Substitutions in a nanobody against a molybdopterin synthase sulfur carrier subunit

The target was the molybdopterin synthase sulfur carrier subunit from Acidobacteriota.

Target sequence: MKREICIRVMFFASTADVVGKRTIEVLVPEGSKSKELFDKLIAEFPELSDKKLLFAVNQEYANGNEVLRDGDEVAIFTPVSGG

Starting nanobody, numbered sequentially along the chain: QVQLVESGGGLVQAGDSLRLSCAASGRTSSLVAMAWFRQAPGKEREFVAAITLSRGSAYYADSVRGRFTISKDNAKNTVNLRMNSLKSEDTAIYYCAAAEPSPFILLIIEDHYDYWGQGTQVTVSS

All structures and binding outcomes described here were computed, and none was measured in an experiment.

1. The first mutant carried D111N in the nanobody's CDR3, where Asp111 had no lasting contact with the target. Predicted affinity rose, and this became the best design so far. Asn111 made no lasting contact either, so the contacts did not explain the gain. Losing a negative charge may have suited a target surface bearing several glutamates.

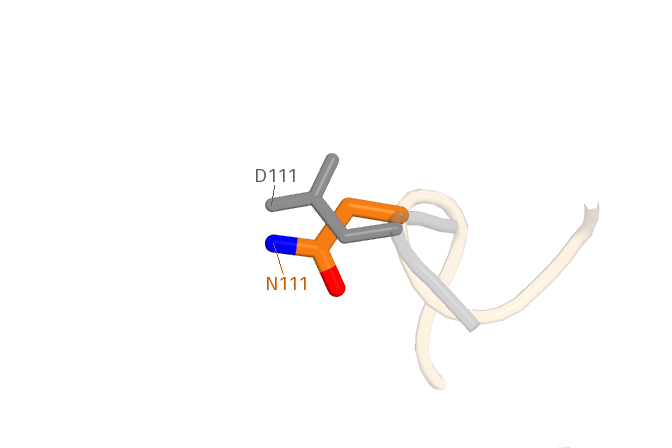
The D111N site, with no target residue near enough to draw; close-ups show the old side chain in gray, the new one in orange and target residues in blue. Each close-up shows one of several predicted models, with close polar atoms joined by dashes; the text goes by what most predictions agree on, which may be fewer bonds.

2. H112S replaced a CDR3 histidine that hydrogen-bonded to Glu44, on a helix of the target. This mutant was expected to be a much weaker binder and was dropped. It could not be placed reliably on the target. Serine was probably too short to reach the carboxylate as the imidazole had.

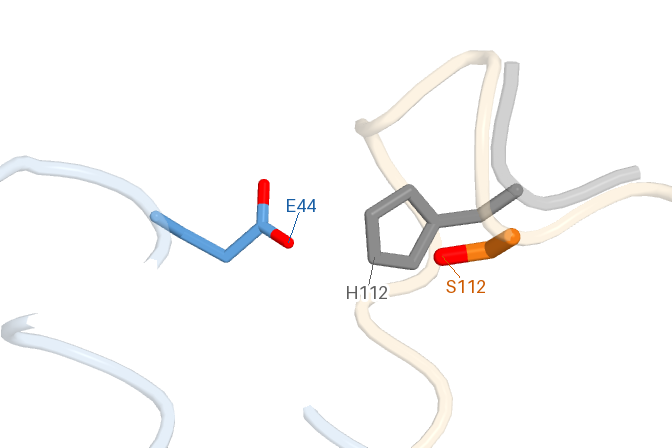
H112S beside target Glu44.

3. Pro103 of CDR3 only grazed the target's Leu27, Val28, Pro29 and Lys40. Its substitution, P103F, was predicted to be harmful and was not kept. The phenylalanine brushed target Lys2 in place of Lys40 and remained just as peripheral, so the large ring apparently found nowhere to bury itself.

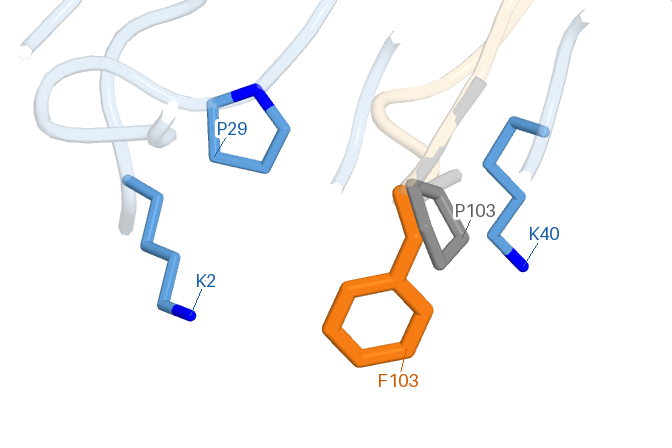
P103F with target Lys2, Pro29 and Lys40.

4. L106E put a carboxylate in place of a CDR3 leucine that nestled among the target's Ile24, Val26, Glu44 and Phe45. Predicted affinity fell sharply, and the leucine stayed. No dependable binding mode emerged. A charge would likely be costly to bury in this mostly hydrophobic pocket between strand and helix, particularly beside Glu44.

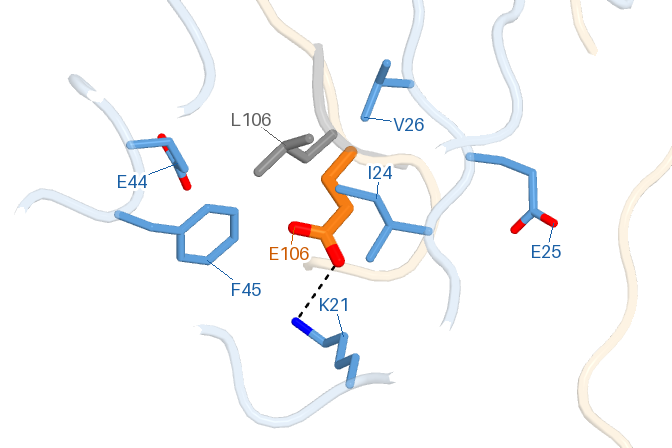
L106E among target Ile24, Val26, Glu44 and Phe45.

5. Phe104 of CDR3 lay against the target's Val26, Leu37, Lys40 and Leu41, and F104A cut it back to a methyl group. The mutant was expected to be a stronger binder and became the best design so far. Ala104 touched only Lys40. Lost contacts cannot by themselves explain a gain, but the ring may have crowded the helix and kept the loop from settling.

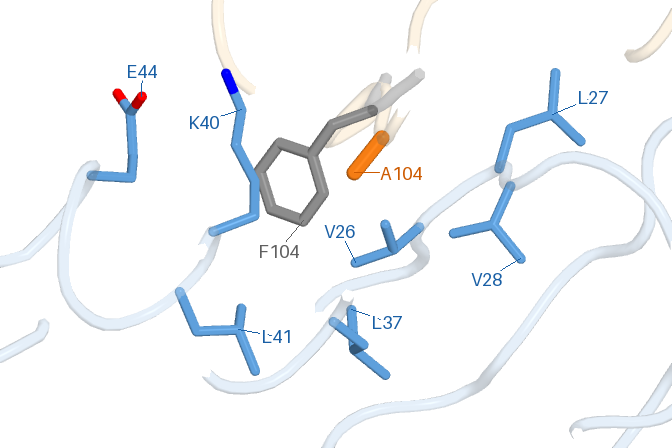
F104A with target Val26, Leu37, Lys40 and Leu41.

6. I108M exchanged the CDR3 isoleucine resting on the target's Lys21 and Ile24 for an unbranched side chain. The substitution was predicted to be harmless but no help, and was not adopted. Methionine met the same residues, suggesting that this patch accepted nonpolar side chains of different shapes.

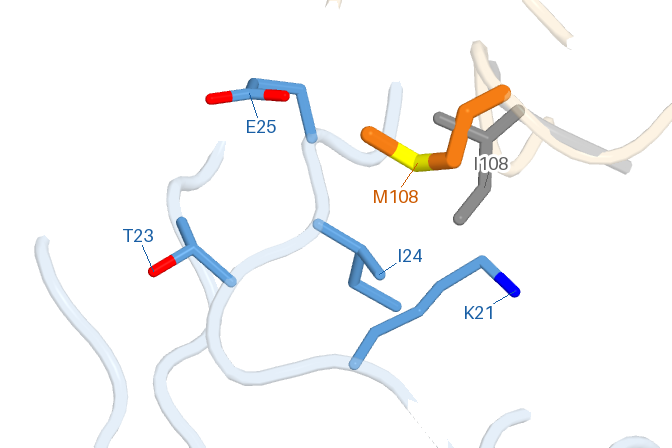
I108M against target Lys21 and Ile24.

7. This mutant combined S102K and L107D in CDR3. Ser102 merely skimmed the target's Pro29, whereas Leu107 leaned on target Glu25 and made a main-chain hydrogen bond with it. Predicted affinity fell steeply, and both were discarded. The model gave no trustworthy placement. An aspartate facing Glu25 could have repelled it and disrupted the backbone pairing, although Lys102 may also have contributed.

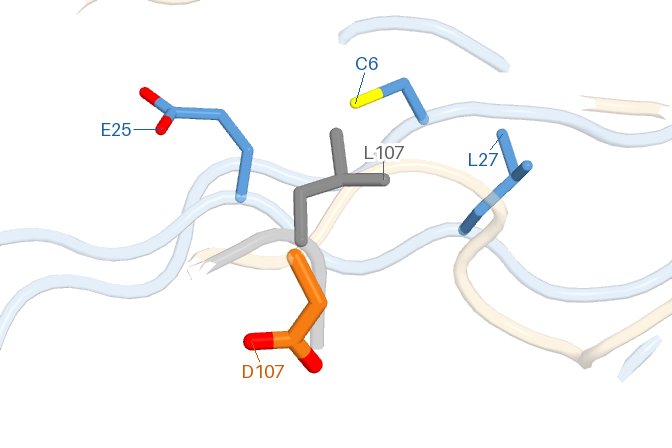
L107D, overlaid on the earlier design's pose, with target Cys6, Glu25 and Leu27.

8. H112Y placed a larger aromatic residue where the nanobody's His112 both rested against and hydrogen-bonded to the target's Glu44. It was predicted to be very harmful, so histidine remained. The position of the nanobody became uncertain. Tyrosine can donate a hydrogen bond, but its hydroxyl lies farther out, and the distance and angle to Glu44 presumably mattered.

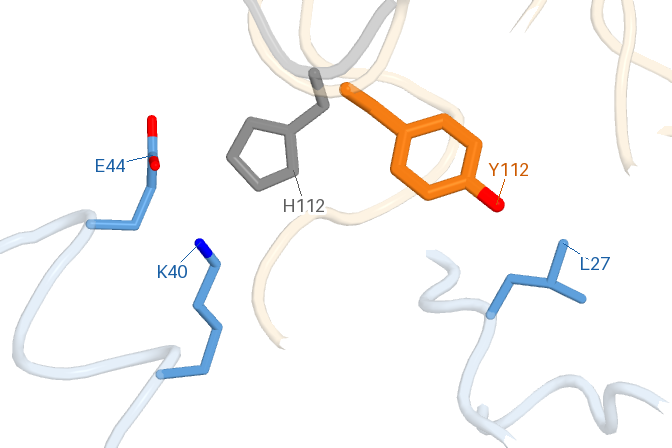
H112Y, overlaid on the earlier design's pose, with target Leu27, Lys40 and Glu44.

9. In CDR2, T52S removed a methyl group from a threonine touching the target's Leu27. Predicted affinity rose, making this the best design so far. Ser52 still met Leu27, while the nanobody's Ile105 ceased to lie against it. The smaller residue may have eased the fit around that leucine, though the contacts offered no clear explanation.

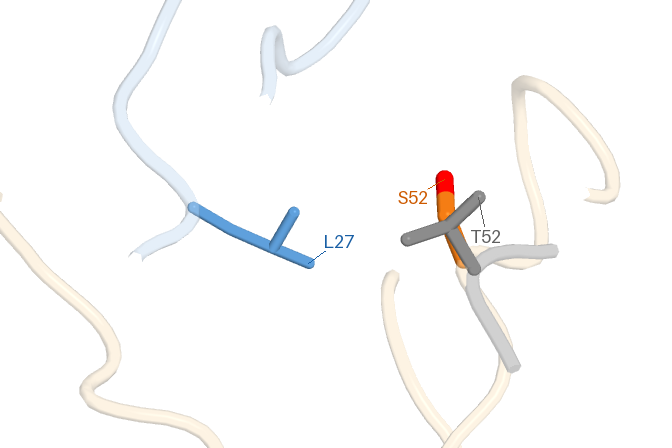
T52S next to target Leu27.

10. Y59H in CDR2 was paired with P103D in CDR3. Tyr59 had covered the target's Cys6 and Glu25, and Pro103 lightly touched target Leu27, Val28 and Pro29. Together the substitutions were predicted to be helpful, and both entered the best design so far. His59 retained only the Glu25 contact, and Asp103 stayed as marginal as the proline. Histidine may suit an acidic neighbor, and aspartate an exposed position, but neither could be credited separately.

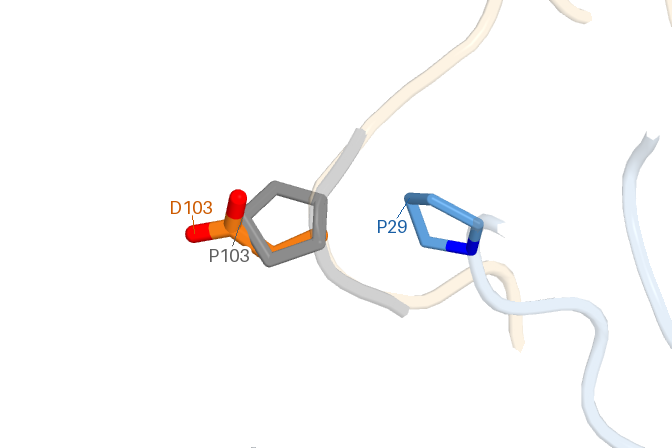
P103D near target Pro29.

11. Ser54 of CDR2 sat just within reach of the target's Arg3 and Glu4. With S54H, predicted affinity was essentially unchanged, and serine was retained. His54 lay against Arg3, made a backbone hydrogen bond with it, and also bonded to the main chain of Glu4. At this exposed edge, the new bonds may have done little more than replace bonds to water.

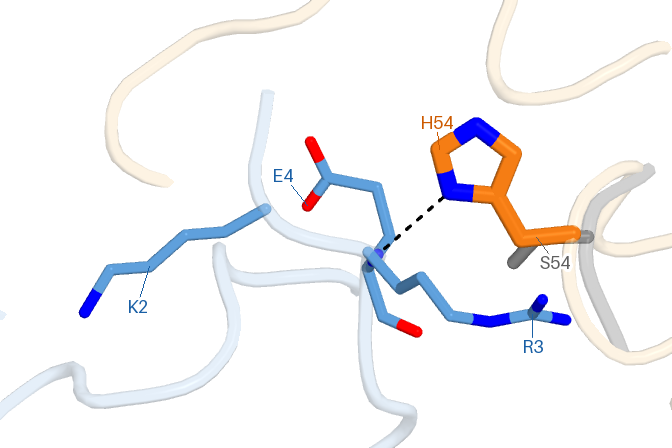
S54H with target Lys2, Arg3 and Glu4.

12. S54M came together with P101R in CDR3. The nanobody's Ser54 had only glancing contact with the target's Arg3 and Glu4, as Pro101 had with Glu4. This mutant was expected to be a weaker binder and was set aside. Met54 reached target Met1, and Arg101 formed a salt bridge with Glu4. Such exposed contacts may not have repaid the ordering of long side chains or the loss of proline's rigidity, and either substitution could have been responsible.

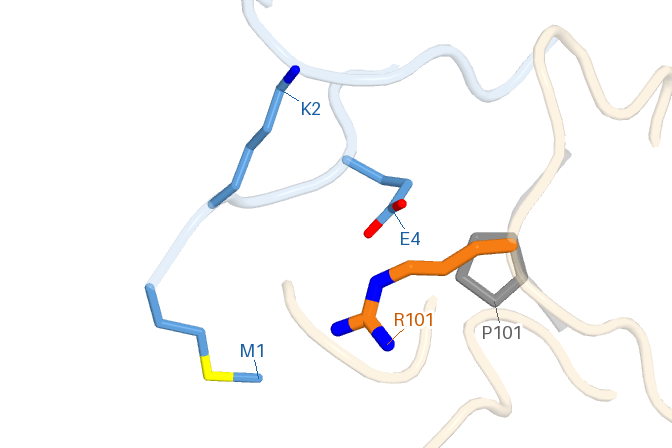
P101R with target Met1, Lys2 and Glu4.

13. I108F introduced an aromatic ring where the nanobody's Ile108 met the target's Lys21 and Ile24. The substitution was predicted to be neutral and was not carried forward. Phenylalanine, like methionine, kept the same partners, consistent with an open patch that tolerated extra bulk without rewarding it.

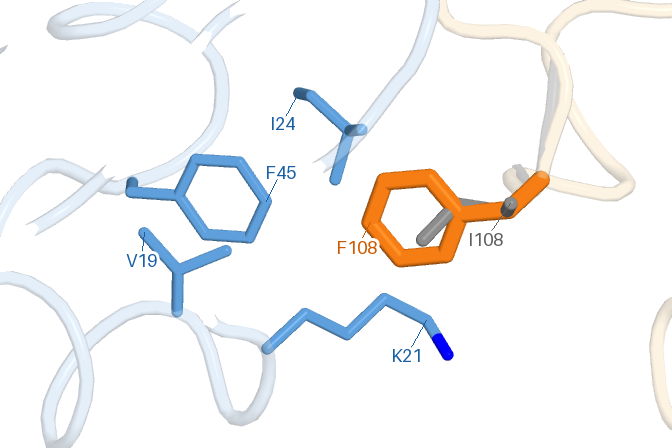
I108F with target Val19, Lys21, Ile24 and Phe45.

14. Ile105 of CDR3 by now engaged the target only through a main-chain hydrogen bond with Leu27. I105S made its side chain small and polar. Predicted affinity fell a long way, and isoleucine was kept. No reliable complex was obtained. Isoleucine's branched, hydrophobic side chain may have held the loop in the extended shape needed to pair with the target strand.

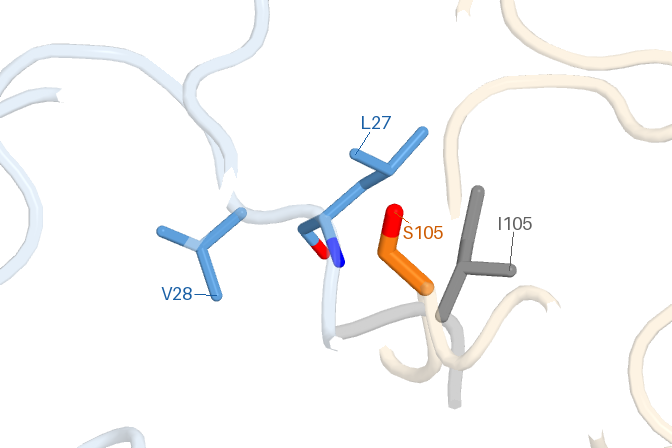
I105S, overlaid on the earlier design's pose, with target Leu27 and Val28.

15. V32P in CDR1 was combined with S54L in CDR2. Val32 rested on the target's Glu4, and Ser54 lay at the fringe of target Arg3 and Glu4. The pair was predicted to be harmful, and neither was retained. Pro32 still contacted Glu4, and Leu54 settled against Arg3. Proline may have strained CDR1, or leucine may have been poorly suited to such charged surroundings; this mutant could not distinguish the two.

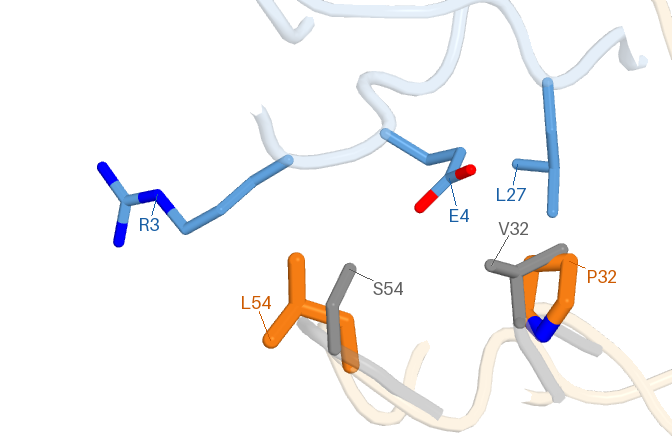
V32P and S54L with target Arg3, Glu4 and Leu27.

16. I105R put a long, charged side chain on the nanobody residue whose backbone paired with the target's Leu27. The mutant was expected to be a far weaker binder and was rejected. Arg105 preserved that hydrogen bond, so the contacts did not account for the loss. As with serine, giving up a branched, hydrophobic side chain may have destabilized the loop.

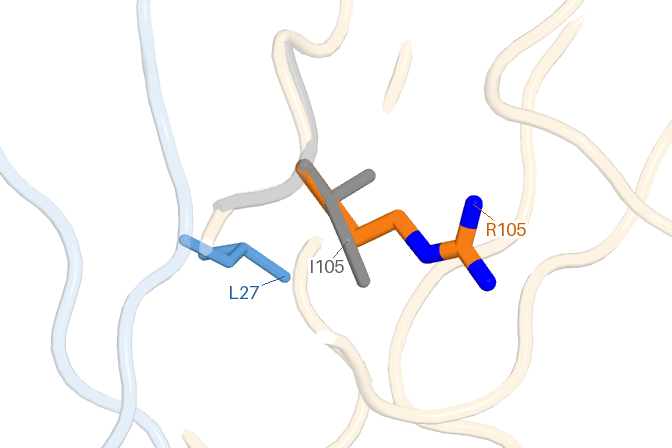
I105R beside target Leu27.

17. R55N in CDR2 accompanied I105T in CDR3. Arg55 lay against the target's Asp70, formed a salt bridge with it and hydrogen-bonded to the Glu4 backbone, although it sat near the like-charged target Arg3. Ile105 paired with target Leu27. Predicted affinity fell, and both were left behind. Asn55 made only a hydrogen bond to Asp70, the nanobody's Ser54 took up a bond to the Glu4 backbone, and Thr105 maintained the pairing. Either the lost salt bridge or the more polar residue 105 could have been the cause. The milder loss than with Ser105 or Arg105 hinted that threonine's branching helped.

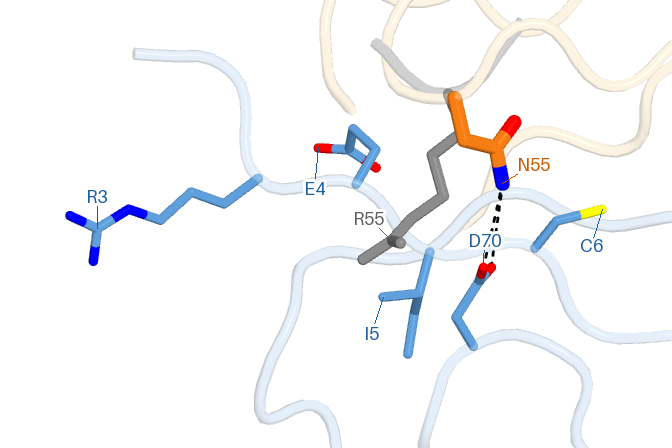
R55N with target Arg3, Glu4 and Asp70.

18. H112T substituted a short, branched alcohol for the nanobody histidine that lay against and hydrogen-bonded to the target's Glu44. It was predicted to be severely harmful and was not taken up. Thr112 held no persistent contact with the target. Together with serine and tyrosine, this suggested that a hydroxyl could not reproduce the imidazole's reach and geometry.

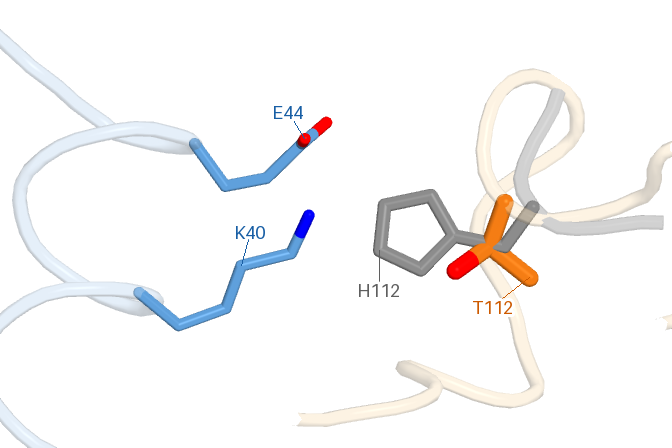
H112T with target Lys40 and Glu44.

19. L106W enlarged the CDR3 leucine enclosed by the target's Ile24, Val26, Leu41, Glu44 and Phe45. Predicted affinity fell, and leucine was retained. The tryptophan reached target Val9 and Leu37 but lost Phe45, and the nanobody's Ser52 came away from target Leu27. The pocket seemed to accept a large hydrophobe better than a charge, though probably at the price of shifting the nanobody.

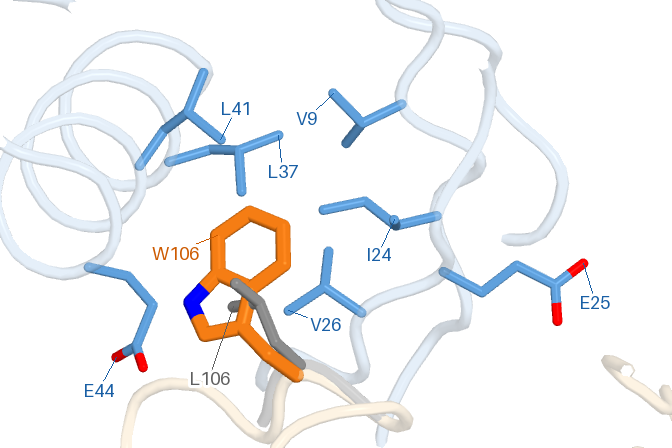
L106W among target Val9, Ile24, Val26, Leu37, Leu41 and Glu44.

The best design overall was mutant 10, carrying T52S, Y59H, P103D, F104A and D111N. It was expected to be a much stronger binder than the starting nanobody, and its interface was modelled with confidence.

Final sequence: QVQLVESGGGLVQAGDSLRLSCAASGRTSSLVAMAWFRQAPGKEREFVAAISLSRGSAHYADSVRGRFTISKDNAKNTVNLRMNSLKSEDTAIYYCAAAEPSDAILLIIENHYDYWGQGTQVTVSS

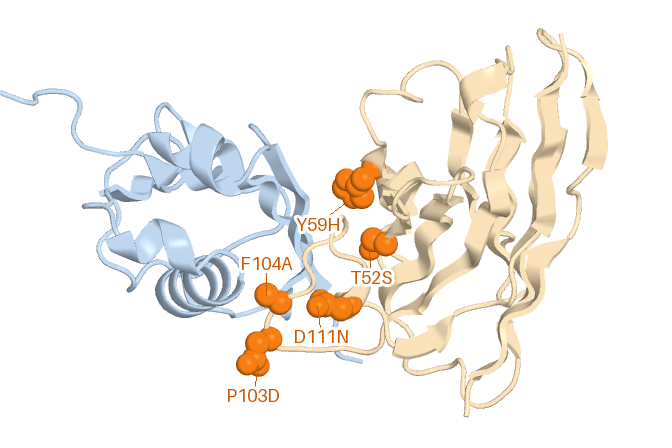
The final complex, with the target in pale blue, the nanobody in pale orange and the side chains that differ from the start as orange spheres.

For this target, the predictions favored a CDR3 running alongside an exposed strand, with the backbones of nanobody residues 105 and 107 bonded to target Leu27 and Glu25. They preferred branched, hydrophobic isoleucine at 105, and leucine at 106 to fill the pocket formed by target Ile24, Val26, Leu41, Glu44 and Phe45. They also called for histidine at 112 to engage target Glu44, which the nanobody's Ile109 touched as well. Small residues were favored at 104, against target Lys40, and at 52, against target Leu27, as was neutral asparagine at 111. Position 108 accepted each hydrophobe tried. Leu107 and the salt bridge from Arg55 to target Asp70 looked worth keeping, and His59 with Asp103 worth adopting, though these were tested only in paired substitutions.

The predictions argued against charge or excess bulk at nanobody position 106, serine or arginine at 105, phenylalanine at 103 or 104, and replacing His112. An acid facing target Glu25 was also suspect. Added contacts with the target's N-terminal residues brought no predicted gain in the mutants that made them.